User: A phenylalanine juts from a helix of menaquinone-dependent protoporphyrinogen oxidase from Bacteroidales. What suits the surface around it in a 70-residue minibinder?

Target: MEQNAKNVAVIYSSKHGTTEKVAKQVAQFLSMNATLINLKEVKQPNLASFDCIVIGGSIYAGKVQPKVAEFCTRYMETLLQKKVVLYLCAMNHKEYDIELRNAYPEALRNHAVAASVVGGEFLFEKMNFIERFLVRKISGVNSSISKLDDEKIEALAKAVME

Starting binder: NEDEIEDLIDELKIKGGIFKALYKLYRKSRKEYQESGGKDPEVKAEIEQLRKNMRIVTRQKRELRKKINQ

Modelled complex:
Amino acid sequence: MEQNAKNVAVIYSSKHGTTEKVAKQVAQFLSMNATLINLKEVKQPNLASFDCIVIGGSIYAGKVQPKVAEFCTRYMETLLQKKVVLYLCAMNHKEYDIELRNAYPEALRNHAVAASVVGGEFLFEKMNFIERFLVRKISGVNSSISKLDDEKIEALAKAVME
Amino acid sequence: NEDEIEDLIDELKIKGGIFKALYKLYRKSRKEYQESGGKDPEVKAEIEQLRKNMRIVTRQKRELRKKINQ
Repeated sequence: MEQNAKNVAVIYSSKHGTTEKVAKQVAQFLSMNATLINLKEVKQPNLASFDCIVIGGSIYAGKVQPKVAEFCTRYMETLLQKKVVLYLCAMNHKEYDIELRNAYPEALRNHAVAASVVGGEFLFEKMNFIERFLVRKISGVNSSISKLDDEKIEALAKAVME
Repeated sequence: NEDEIEDLIDELKIKGGIFKALYKLYRKSRKEYQESGGKDPEVKAEIEQLRKNMRIVTRQKRELRKKINQ
């Protein structure tokens, strides 16, 4: 069992910045440097030099970002040969288990040394009218809010270092 | 280019999810309105807004499909 990961990549795809915010927070807790890779900017990242891959996603309208889902599928064989940590940003705690199962393939979830839902955010200033309407009607929230769980985020970083 | 087409396809998938969420709320509100005997003005206004939002998303999806097929 690998006790210290030396080269860490944090893979995410940002739309509203929350997934990236968590990626940076994980990196801040780490005792080693981590490479942040945004799938909106890097379409085919080279994973060969990394010992540990952290993958982060967010739920939009019931589904994880397409770029994250595509990355997991495309890179599955490589990811199963490396240490993997998974996180998901989501706001409905009653559906965390279902959302995590829907976001990441079963093989990857079974392989990962940690997988958790770290809470999420509604950033109204980054939403269009229809997105704000949906958040208001589904969640009852009328203004920007952050419900990120710092303890779970720190636990992800500890799992990377173990 | 190929990267732009992939981004448009991803955007279309996101719009599809938004439409499904709106449609689910629309069906729920239609049920609520029927159960009130067609007399709850707040539910009626909500249905009208949901229909408007669904039309907007439908137009956005159509425009994305045009760009993808260029």

Model: That residue, F133, forms a hydrophobic patch with target I130 and L134, against which both binder helices rest. Binder D7 and D10 pair with lysines on the target, as does E46. All structures and binding outcomes here are computed, not measured.

User: Is the binder with I9→K, I18→V, E46→I and L50→A an upgrade or a downgrade?

Model: A large predicted downgrade. Originally, I18 touches target L134, L50 meets target F133, and E46 forms a salt bridge with target K137, while I9 has no steady partner. The variant cannot be placed reliably, and no single mutation can be blamed.

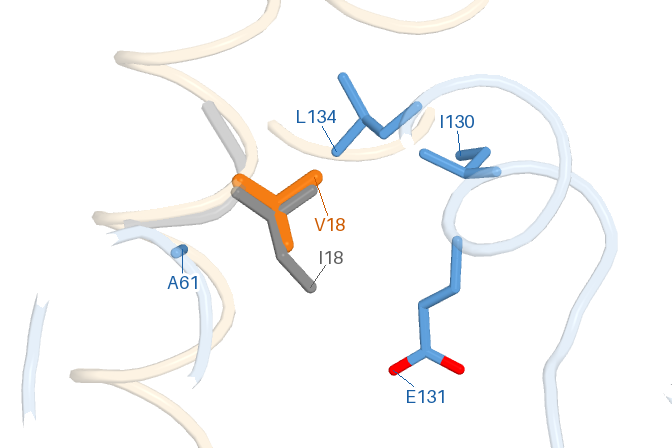
I18→V overlaid on the earlier pose, with the old side chain gray, the new one orange, and target A61, I130, E131 and L134 blue. The close-ups each come from a single predicted structure, whose polar contacts are dashed; a bond that most other predictions lack is treated as absent in the text.

User: What is the expected outcome of E6→D, D7→E, I14→M and E46→V?

Model: Probably much diminished binding. E6 and I14 only graze the target, but D7 pairs with target K43 and K67, and valine cannot replace E46's charge. Disrupted salt bridges may be responsible, though there is no dependable pose to check.

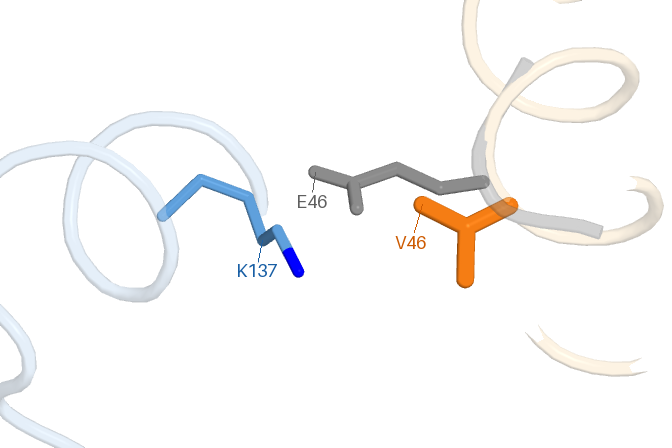
E46→V overlaid on the earlier pose, beside target K137.

User: Explain briefly how D3→E and D7→Y change binding.

Model: They erode predicted binding. Position 3 lets go of target K43, and tyrosine gives up D7's salt bridges without finding a steady partner. Those lysines seem to prefer an acid to a neutral ring.

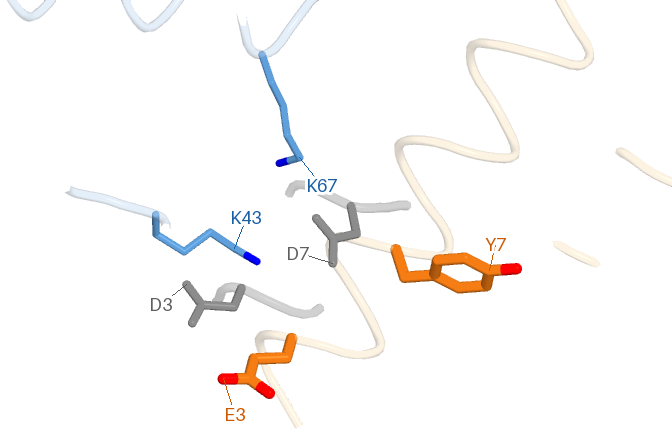
D7→Y and D3→E with target K43 and K67.

User: How would D7→Y with N53→L change engagement?

Model: It greatly weakens modelled engagement. L53 extends N53's contact with target I130 to F129 and F133, and binder D3 and E6 pick up salt bridges to target K43 and K67. Yet Y7 again sits idle, so these gains apparently cannot replace D7.

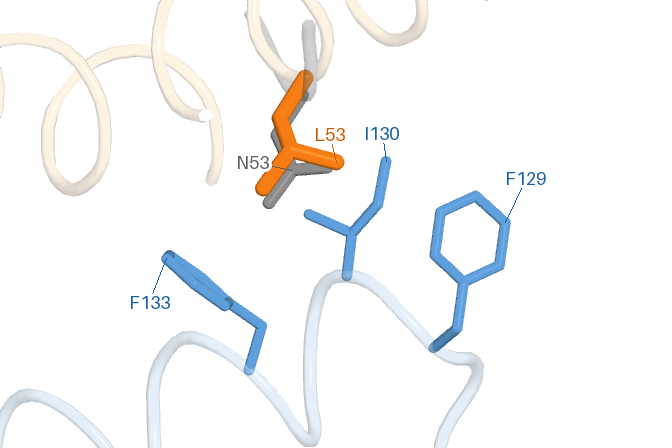
N53→L with target F129, I130 and F133.

User: Is the effect of I14→E and E46→D on affinity positive, negative or null?

Model: Positive, by prediction, and this becomes the best design so far. Where I14 brushes target K15 and P66, E14 forms a salt bridge with K15 and lies against target Y60 and P66. Binder I18 also reaches that tyrosine, while D46 keeps the bridge to target K137. The new charge pair is a plausible cause, but the mutations arrive together.

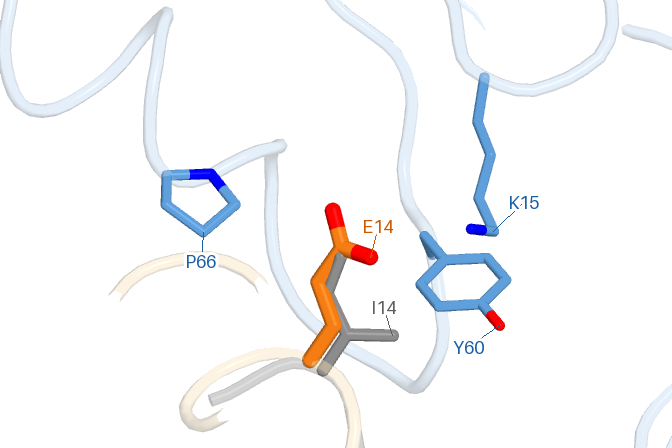
I14→E with target K15, Y60 and P66.

User: Is adding K20→F and A21→G to that design an upgrade or a downgrade?

Model: A predicted downgrade. F20 removes a positive charge near target K63 but only skims target A61. Glycine loosens A21's fit against target L134, and binder E14 slips off target Y60. Losing alanine's methyl group may cost both packing and helix stability.

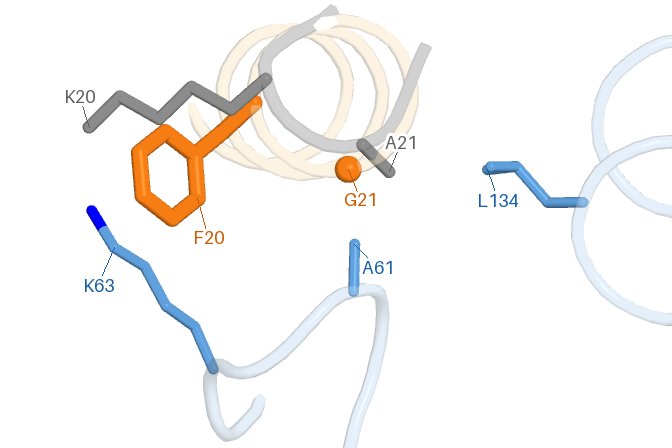
A21→G and K20→F with target A61, K63 and L134.

User: What should I expect from E6→L and D7→E?

Model: Probably far poorer binding. L6 escapes the like charge of target E70 but forfeits a salt bridge to target R74. E7, though still acidic, loses D7's bridges and merely grazes target K43, suggesting that length matters alongside charge.

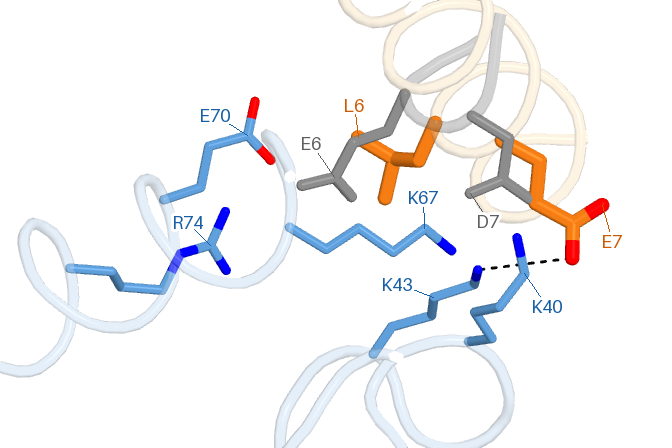
D7→E and E6→L with target K43, K67, E70 and R74.

User: How do E6→Q, K13→I, G17→D and L50→A change binding?

Model: They boost predicted binding, and all four carry forward into the best design so far. D17 rests against target K63, plausibly a welcome neighbour for an acid, whereas glycine hardly reached target A61. I13 keeps the contact with target P66 but drops K13's bridge to target E70. Q6 sheds both the repulsion from that glutamate and the bridge to target R74. A50 still meets target F133, and binder L25 shifts from target I138 to F133 and K137. The credit belongs to the set.

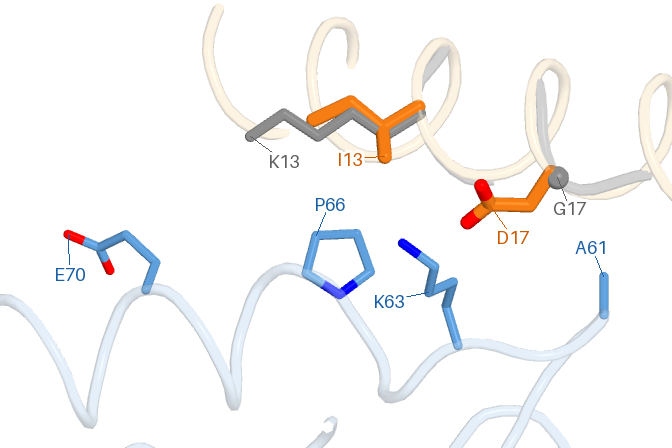
K13→I and G17→D with target A61, K63, P66 and E70.

User: How would E14→L and I56→L alter that design's engagement?

Model: They weaken it in the model. L14 still lies against target Y60 and P66, and L56 against target I130. The missing salt bridge to target K15 is the likeliest explanation.

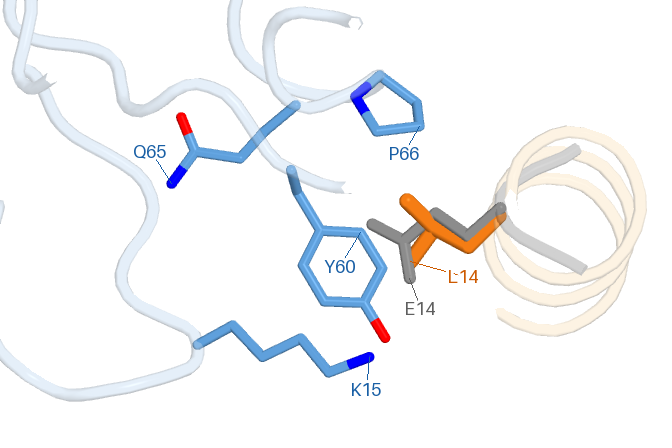
E14→L with target K15, Y60, Q65 and P66.

User: Is the effect of A21→G and L22→F positive, negative or null?

Model: Strongly negative for predicted affinity, leaving no trustworthy pose. A21 sits against target L134, and L22 nestles among target I130, F133 and L134. A ring may crowd that patch, while glycine may loosen the helix.

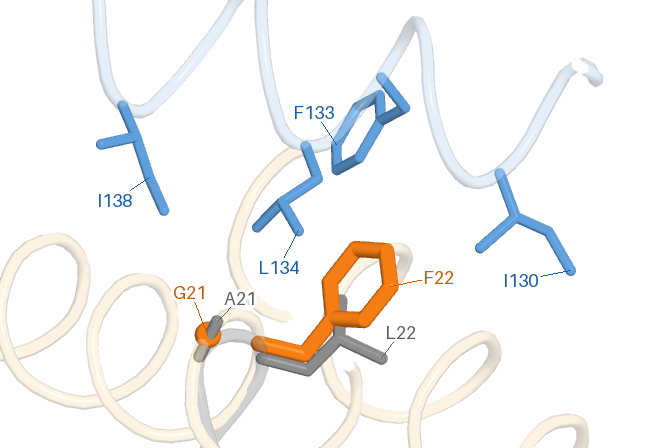
L22→F and A21→G with target I130, F133, L134 and I138.

User: Are E14→V, I18→L, D46→M and V57→I together an upgrade or a downgrade?

Model: A steep predicted downgrade, with no clear placement on the target. The acids pairing with target K15 and K137 disappear, which could explain it. But the step also reshapes I18, which fits against target Y60, A61 and L134, and V57, which skims target I130.

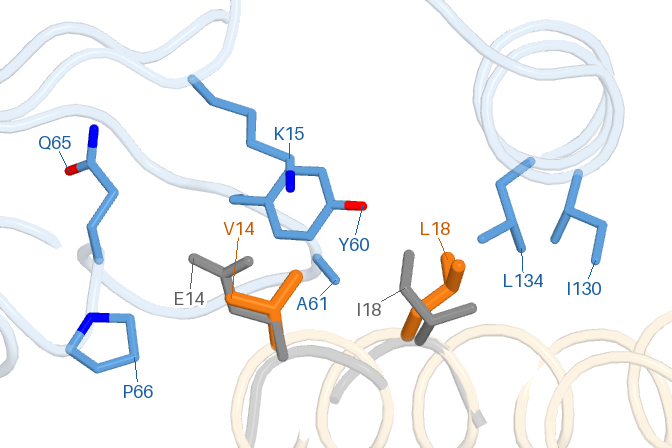
I18→L and E14→V overlaid on the earlier pose, with target K15, Y60, A61, P66 and L134.

User: What is the expected outcome of Q49→M and N53→G?

Model: Probably diminished binding. M49 keeps Q49's contact with target F133 and adds target F129, but G53 nearly loses target I130. That loss, or glycine's flexibility, may outweigh the added packing.

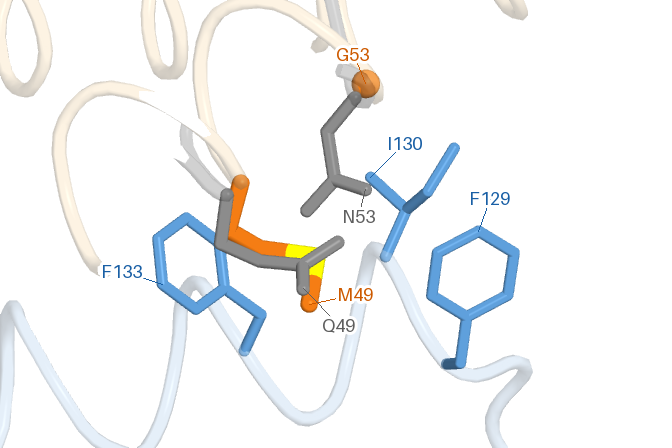
Q49→M and N53→G with target F129, I130 and F133.

User: What do D3→T and D46→S do to binding?

Model: They sharply erode predicted binding. D3 leans on target K43 and D46 pairs with target K137. Small neutral replacements presumably lose the attraction to these lysines, although the variant's pose is too uncertain to tell.

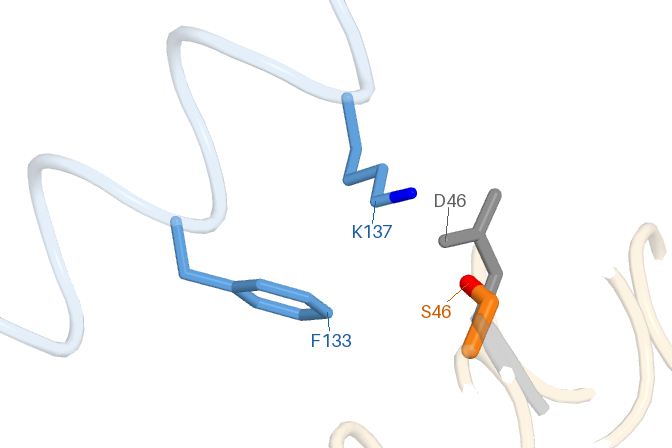
D46→S with target F133 and K137.

User: How would I13→V, E14→R, L22→Q and D46→N change engagement?

Model: They weaken it severely in the prediction, and no convincing pose emerges. Arginine puts positive charge where E14 paired with target K15, glutamine makes L22's hydrophobic contact polar, and asparagine neutralizes a partner of target K137. Valine also trims the side chain beside target P66. Any of these could contribute.

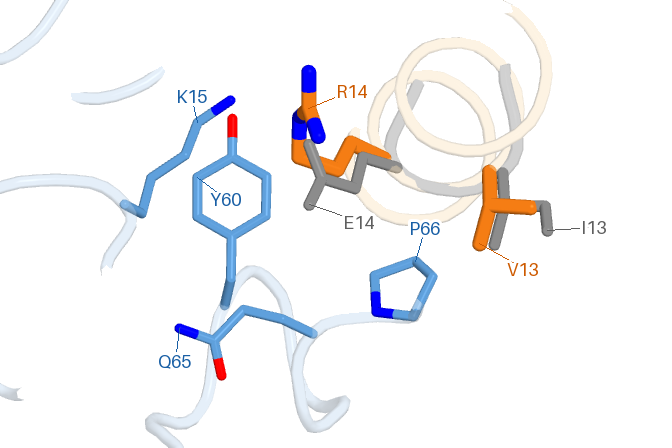
E14→R and I13→V overlaid on the earlier pose, with target K15, Y60, Q65 and P66.

User: Is the effect of D3→T, L22→E, E42→K and Q49→E positive, negative or null?

Model: Strongly negative for computed affinity. E22 stays against target F133 and L134 but loses target I130, and K42 gives up E42's salt bridge to target K137. T3 still touches target K43, and E49 target F133. Pressing acids onto a hydrophobic surface is probably costly, as is the broken bridge.

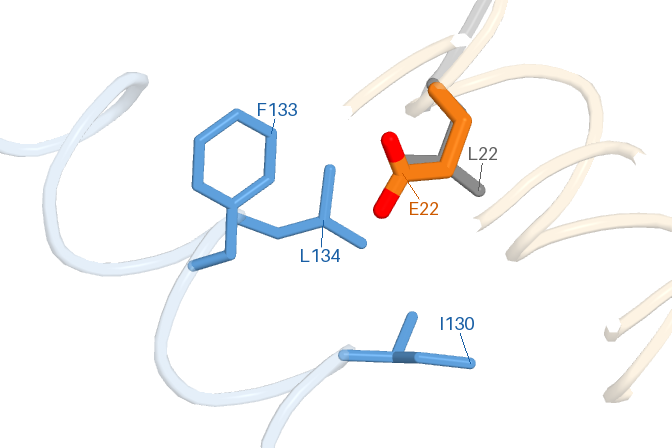
L22→E with target I130, F133 and L134.

User: Is D17→I with N53→F an upgrade or a downgrade?

Model: A large predicted downgrade. I17 leaves target K63 and only brushes target Y60 and A61. F53 spreads from target I130 onto F129 and F133, but binder I56 loses target I130, and binder I18 loses target A61. The missing acid or the ring's bulk could be responsible.

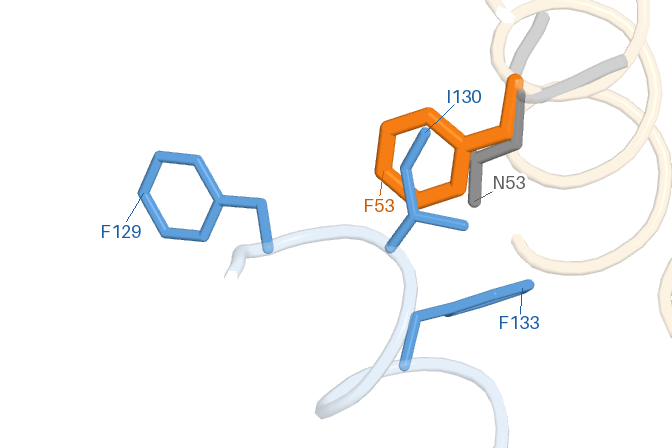
N53→F with target F129, I130 and F133.

User: Which design is best overall?

Model: The one from step eight, predicted to bind far better than the start. It carries E6→Q, K13→I, I14→E, G17→D, E46→D and L50→A.

Its sequence: NEDEIQDLIDELIEKGDIFKALYKLYRKSRKEYQESGGKDPEVKADIEQARKNMRIVTRQKRELRKKINQ

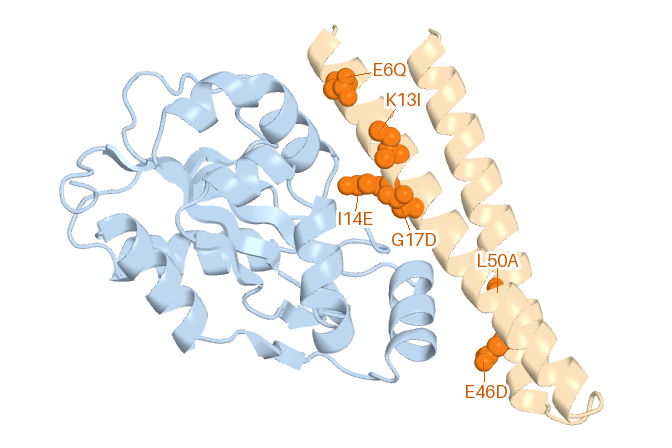
The whole final complex, with the target pale blue, the binder pale orange, and side chains that differ from the start as orange spheres.

User: What does this target want from a binder?

Model: The predictions favor acids facing its lysines, around a hydrophobic centre. Binder D7 and D10 serve target K67, with D7 and D3 reaching target K43. Binder E14 pairs with target K15, D17 lies by target K63, and E42 and D46 hold target K137. At position 7, aspartate appears preferable to glutamate or tyrosine.

In the centre, they favor modest aliphatic side chains: binder I13 on target P66, I18 between target Y60 and L134, and A21, L22, L25 and A50 along the helix bearing target F133. Binder Q49, N53 and I56 complete that face.

They disfavor variants that remove those acids, make L22 polar or aromatic, or put glycine at 21 or 53, though each lesson comes from combined mutations. Larger hydrophobic residues at 49 or 53 add contacts, but never make up for the changes that accompany them.